Designing a minibinder for the phage gp6-like head-tail connector protein

The target is the phage gp6-like head-tail connector protein.

Target sequence: MDEDSILNLVKAVLGYRSTVRDELLKVIIKGVISELEKTIGIELDESNDEHFMFIVDLVAFRYKHQGGETMPRNLEYRLRNLIIKYRGKNDVG

Starting binder: MNEYARELKEMVREYLRNMGDGNLWALIEGVKEVIEEYEDEDERAELEEFVEELEERLERVERRAQ

The two are predicted to dock like this:
Amino acid sequence: MDEDSILNLVKAVLGYRSTVRDELLKVIIKGVISELEKTIGIELDESNDEHFMFIVDLVAFRYKHQGGETMPRNLEYRLRNLIIKYRGKNDVG
Amino acid sequence: MNEYARELKEMVREYLRNMGDGNLWALIEGVKEVIEEYEDEDERAELEEFVEELEERLERVERRAQ
């Protein structure tokens, strides 16, 4: 995935113009991508706008929610659909 | 001289305090990726110690989930 483009759009979504939080955002971006690919098993495609926008929205959500809020239902629905459509068969089955 | 590492650690710890441990595995992977990109060896070493701290925290979380 194109992490620089993700960072720029996340910052636009959050309304950020500075670089003060860039390093935390990068950690969150890298972690979300790794979780989706390695833990959940979704095969991410950098040319797939659905993947790109989901990552952006999930990163923005995880960054700005400081009360332990549960994931919004539209993100849960989108995640479930990504799993159904793009989860690679990486196990022996 | 390790102000980057100290500030990043503070931001991650504040995040975990506010969001809980649900994203902990992903944060560990994210910090590991940052370590690979950072040029200052002292900052990298401090962040590697932080990864060890986070991994110990993850082990405690996983034991409680059993």
């Amino acid at each position: 995935m194109d992490e620089d483009s993700i960072l720029n759009l996340v910052k636009a979504v959050l309304g950020y113009r500075s670089t003060v939080r860039d390093e935390l955002l990068k950690v969150i971006i890298k972690g979300v991508i790794s979780e989706l690919e390695k833990t959940i098993g979704i095969e991410l495609d950098e040319s797939n706008d659905e993947h790109f926008m989901f990552i952006v929205d999930l990163v923005a959500f995880r960054y700005k929610h400081q009360g332990g809020e549960t994931m919004p239902r539209n993100l849960e629905y989108r995640l479930r659909n990504l799993i159904i459509k793009y989860r690679g068969k990486n196990d022996v089955g | 001289m390790n102000e980057y590492a100290r500030e990043l650690k503070e931001m991650v710890r504040e995040y975990l305090r506010n969001m809980g441990d649900g994203n902990l595995w992903a944060l560990i992977e994210g910090v590991k990726e940052v370590i690979e990109e950072y040029e200052d060896e002292d900052e990298r070493a401090e962040l590697e110690e932080f990864v060890e701290e986070l991994e110990e925290r993850l082990e405690r979380v996983e034991r409680r989930a059993q």

All structures and binding outcomes here are predicted from models of the complex, not measured.

The first mutant changes the binder from E to R at position 29 and V to A at position 31. E29 only grazes target S34 and K38, while V31 rests against target V27. Next to the starting design, the mutant is predicted to bind about equally well. R29 hydrogen-bonds to target S34 and T39, but A31 scarcely reaches V27, so a gain and a loss may cancel. The starting sequence remains the working design.

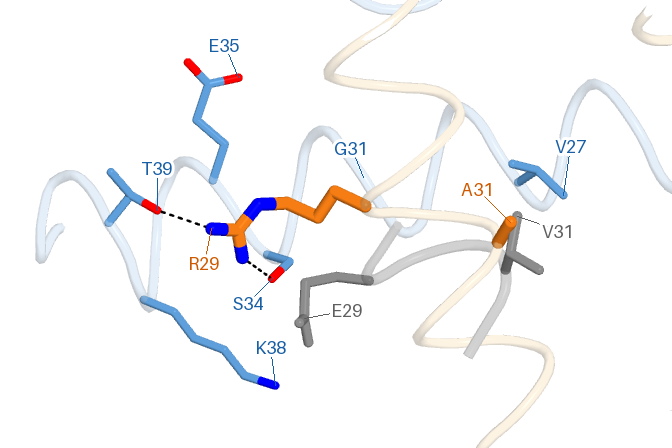
E to R at position 29 and V to A at position 31 near target V27, S34, K38 and T39, with old side chains gray, new ones orange and target residues blue. Each close-up shows one of several predicted models, with close polar atoms joined by dashes; the text follows the consensus of the predictions, so the two can differ.

Next comes N to Y at position 18, where the asparagine lightly touches target Q66. The prediction is that this may make the binder less potent, and it is dropped. The model cannot place the mutant reliably, so no contacts explain the loss.

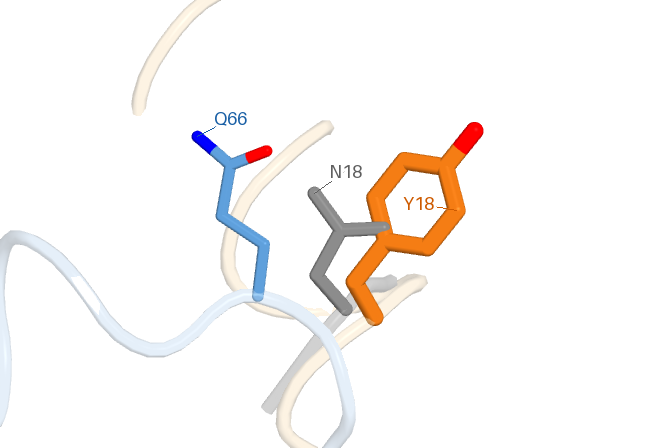
N to Y at position 18, laid onto the earlier pose beside target Q66.

V to L at position 34 lengthens a side chain lying against target K30. The model expects binding to rise, and L34 joins the working design. Leucine meets the same lysine, perhaps covering more of its hydrocarbon stem.

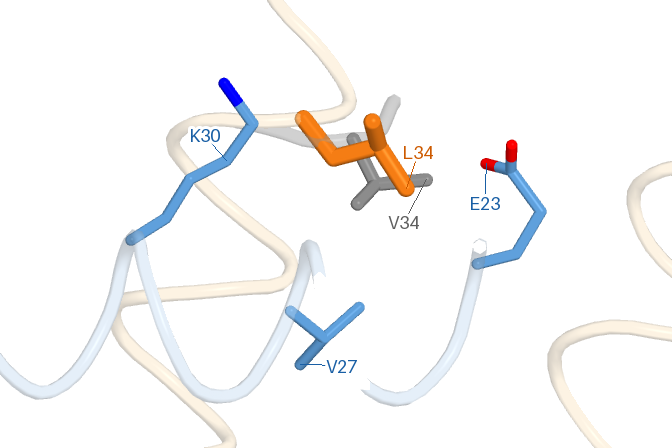
V to L at position 34, with target E23, V27 and K30.

M to V at position 19 shortens a residue that lies along target K64, H65 and Q66 and shares a backbone hydrogen bond with G67. The mutant shows better predicted binding and is kept. V19 touches target Q66 and bonds to the backbone of G68, while binder N18 takes over the G67 bond and binder L27 reaches target V27. The smaller residue may let the backbones settle together more comfortably.

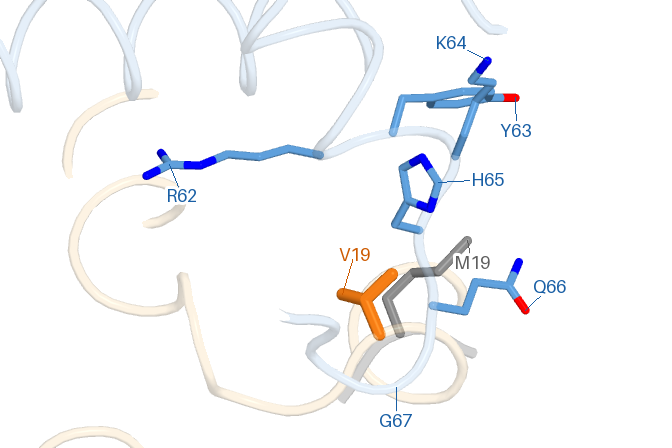
M to V at position 19, with target R62 through G67.

M to W at position 11 comes with G to L at position 30. M11 sits against target R21 and L24, and G30 skims target V27, K30 and G31. Next to the working design, this mutant is predicted to bind far worse, and it is discarded. No dependable complex emerges. Both replacements add bulk and could crowd the interface, but their effects cannot be separated.

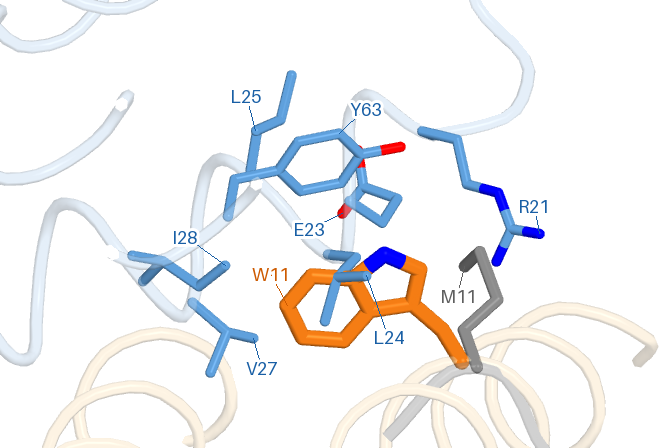
M to W at position 11, laid onto the earlier pose near target R21, L24 and V27.

Another mutant pairs L to Y at position 27 with E to W at position 37. L27 contacts target V27, while E37 forms a salt bridge with target K30 and lies near the like charge of target E3. In the model, the pair may render the binder far less potent, and neither is kept. The binding position is uncertain; added bulk or the missing salt bridge could be responsible.

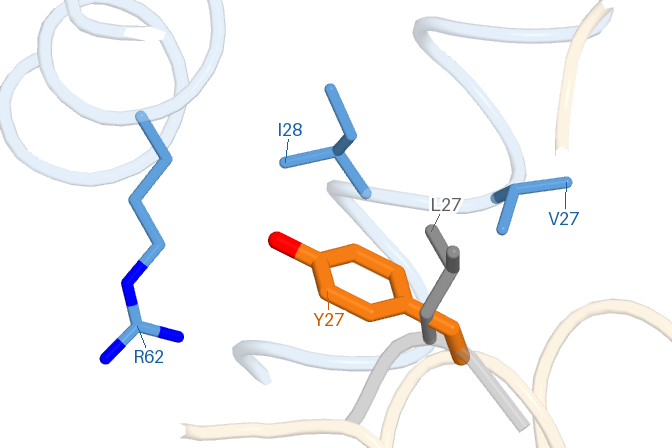
L to Y at position 27, with target V27, I28 and R62.

E to Y at position 37 changes only that glutamate between target E3 and K30. The model expects binding to fall sharply, so E37 stays. Again there is no trustworthy pose, but the result suggests that attraction to K30 outweighs any repulsion from E3, or that an aromatic ring fits poorly here.

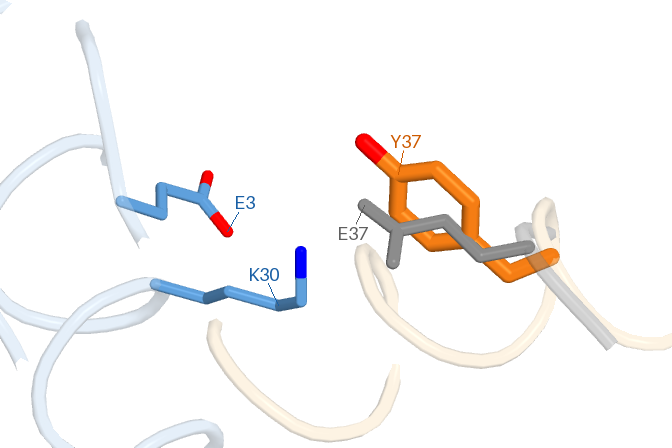
E to Y at position 37, with target E3 and K30.

V to L at position 19 is combined with E to G at position 29. V19 contacts target Q66 and G68, and E29 by now forms a salt bridge with target K38. The mutant shows much poorer predicted binding and is set aside, with no reliable placement. Glycine removes the charge and tends to loosen helices, though the leucine may also contribute.

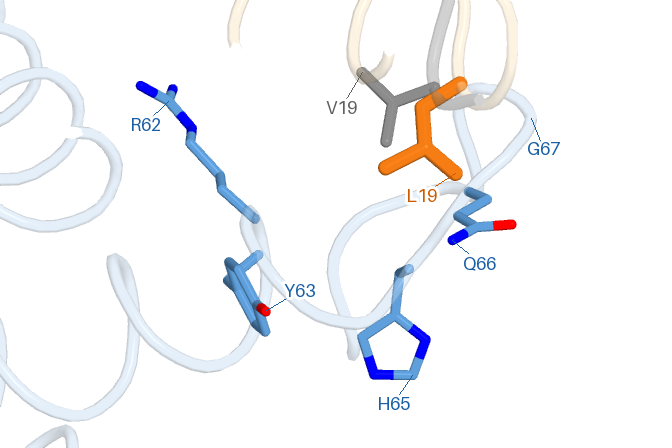
V to L at position 19, laid onto the earlier pose near target H65, Q66 and G67.

Y to L at position 15 accompanies L to F at position 34. Y15 nestles against target L24, I28 and R62 and hydrogen-bonds to the R62 backbone, while L34 touches target K30. Compared with the working design, the mutant is computed to bind far worse and is dropped. Its pose is unresolved. Losing the tyrosine's ring and hydroxyl is a plausible cause, but a poor fit for phenylalanine cannot be excluded.

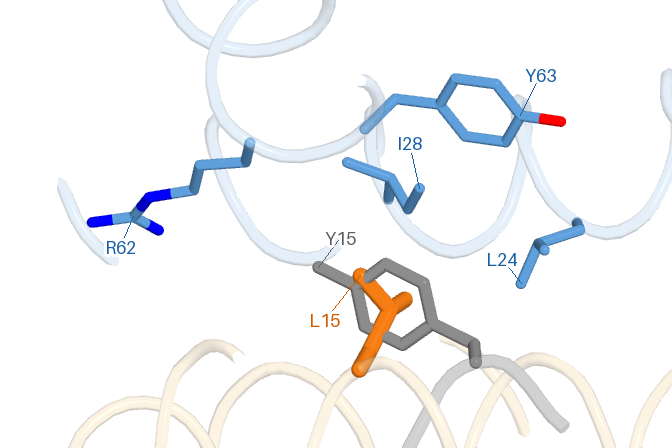
Y to L at position 15, with target L24, I28, R62 and Y63.

The next replacements are M to Q at position 11, beside target R21 and L24, and V to Q at position 19, beside target Q66 and G68. The prediction is that they may make the binder more potent, and both enter the working design. Q11 keeps its neighbors and adds a hydrogen bond to the backbone of target V20. Q19 retains the G68 bond and hydrogen-bonds to the backbone of target R62, Y63, H65 and Q66. Binder Y4 and L27 lose their contacts. Glutamine's amide both donates and accepts hydrogen bonds, which probably suits these stretches of backbone, although neither replacement can be credited alone.

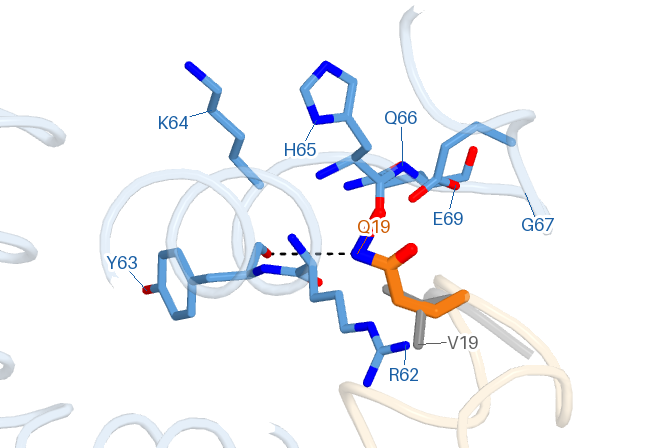
V to Q at position 19, with target R62, Y63, H65 and Q66.

E to R at position 29 now appears alone, replacing the salt-bridge partner of target K38. The model expects binding to fall steeply, and E29 stays. R29 reaches target G31, S34 and T39, but the bridge is gone, as is another between binder E14 and target R21. The first mutant may have tolerated arginine because E29 then had no salt bridge to lose, though it also carried A31.

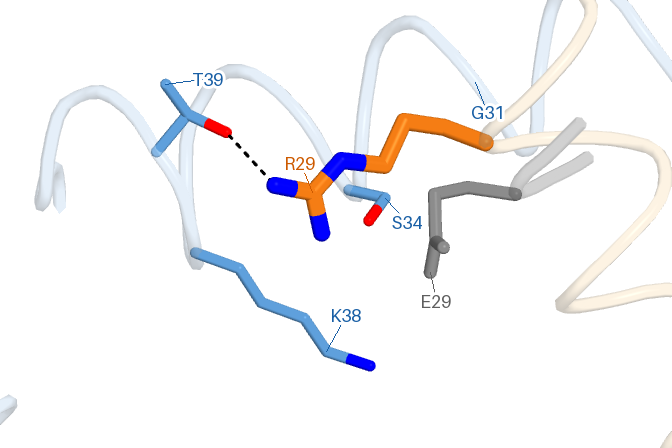
E to R at position 29, with target G31, S34, K38 and T39.

E to K at position 29 exchanges the same partner of target K38 for lysine. This mutant shows far poorer predicted binding and is not kept. K29 just brushes target G31, binder E14 again loses its bridge, and binder Y15 shifts its packing from target I28 and R62 to Y63. Together, these charge reversals suggest that the working design needs an acid opposite K38.

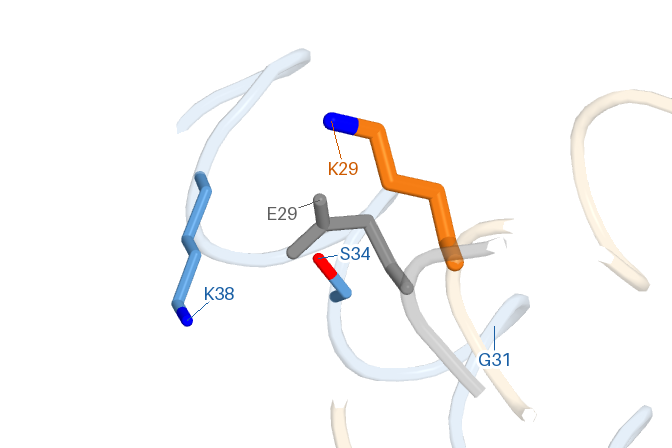
E to K at position 29, with target G31, S34 and K38.

Q to Y at position 19 comes with A to L at position 26. Q19 bonds to the target backbone around H65, and A26 rests on target G31. Next to the working design, the mutant is predicted to bind worse, so both are dropped. Y19 leans on target K64 and Q66 without the glutamine's hydrogen bonds, L26 reaches target G31, V32 and R62, and binder Y15 loses its packing against target I28 and R62. The new packing apparently fails to repay these losses.

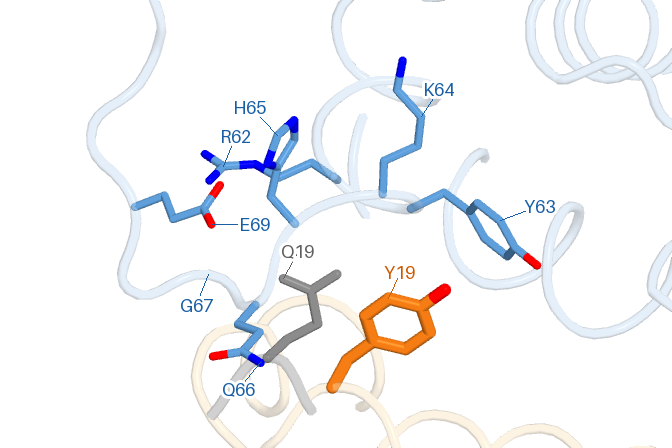
Q to Y at position 19, with target R62 through G67.

Y to K at position 4 is paired with E to D at position 33. Y4 now has no lasting target contact, while E33 lies against target K30 and forms a salt bridge with K38. The model suggests the pair may render the binder more potent, and both are carried forward. K4 touches target E23. D33 keeps K30 but trades the bridge for a hydrogen bond to target S34, against which binder W25 and E29 also settle. The shorter acid may allow a closer fit, and lysine may suit the acidic E23; either could drive the gain.

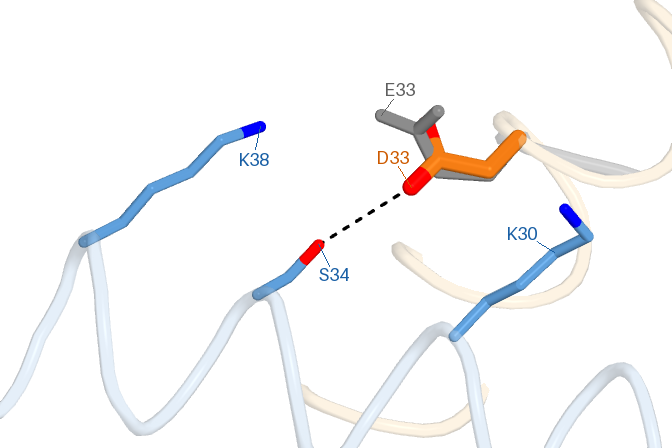
E to D at position 33, with target K30, S34 and K38.

A to S at position 26 adds a hydroxyl to the small residue facing target G31. The model expects binding to hold about level, and A26 stays. Serine hydrogen-bonds to target R62 and the G31 backbone, perhaps only repaying the cost of taking its hydroxyl out of water.

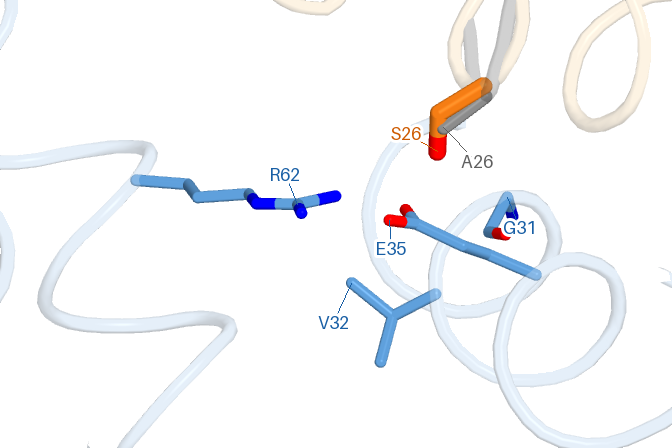
A to S at position 26, with target G31, V32, E35 and R62.

R to K at position 44 and E to R at position 48 alter residues in the binder's third helix that make no consistent target contact. The mutant shows essentially unchanged predicted binding and is not adopted. Neither new residue engages the target, which probably explains the result.

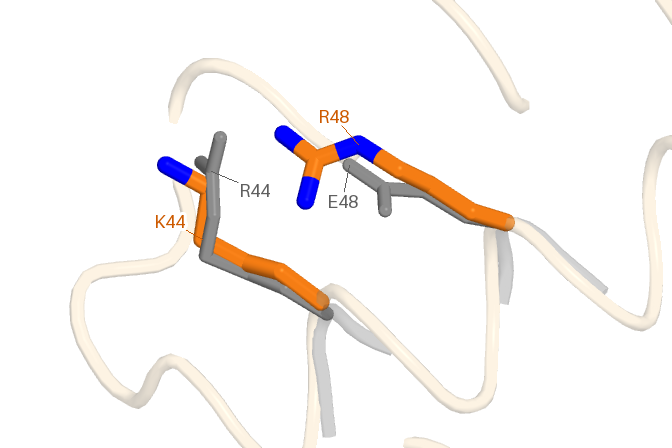
R to K at position 44 and E to R at position 48, with no target residue near enough to draw.

The best design overall carries K4, Q11, Q19, D33 and L34. It is predicted to bind far better than the start, with a confidently modeled interface.

Final binder: MNEKARELKEQVREYLRNQGDGNLWALIEGVKDLIEEYEDEDERAELEEFVEELEERLERVERRAQ

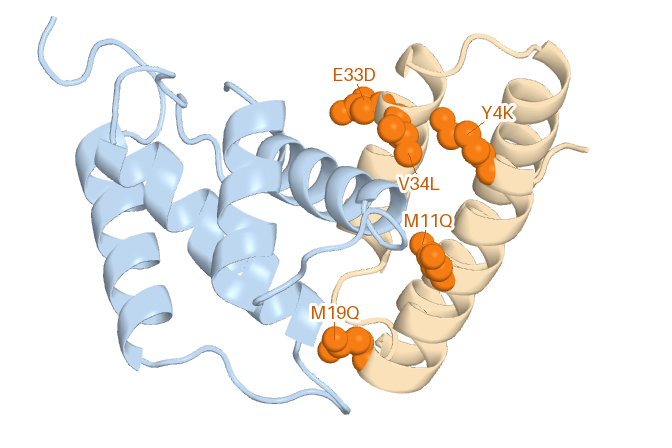
The final complex, with the target pale blue, the binder pale orange and side chains that differ from the start as orange spheres.

For this target, the predictions favor a first binder helix that hydrogen-bonds to target backbone, with glutamines at positions 11 and 19 reaching target V20 and the stretch from R62 to H65. They also support keeping binder Y15 against target I28 and R62, and binder E14 opposite target R21. On the second helix, they favor acids at positions 29 and 37 for target K38 and K30, leucine at 34 against K30, and a small residue at 26 facing target G31. Aspartate at 33 and lysine at 4 are favored as a pair, as are the glutamines.

The predictions argue against a positive charge at position 29 once the salt bridge has formed, and against tyrosine at 18 or an aromatic residue at 37. Bulkier residues at 11, 19, 26, 27, 30 and 34 also deserve caution, though that evidence comes only from paired replacements.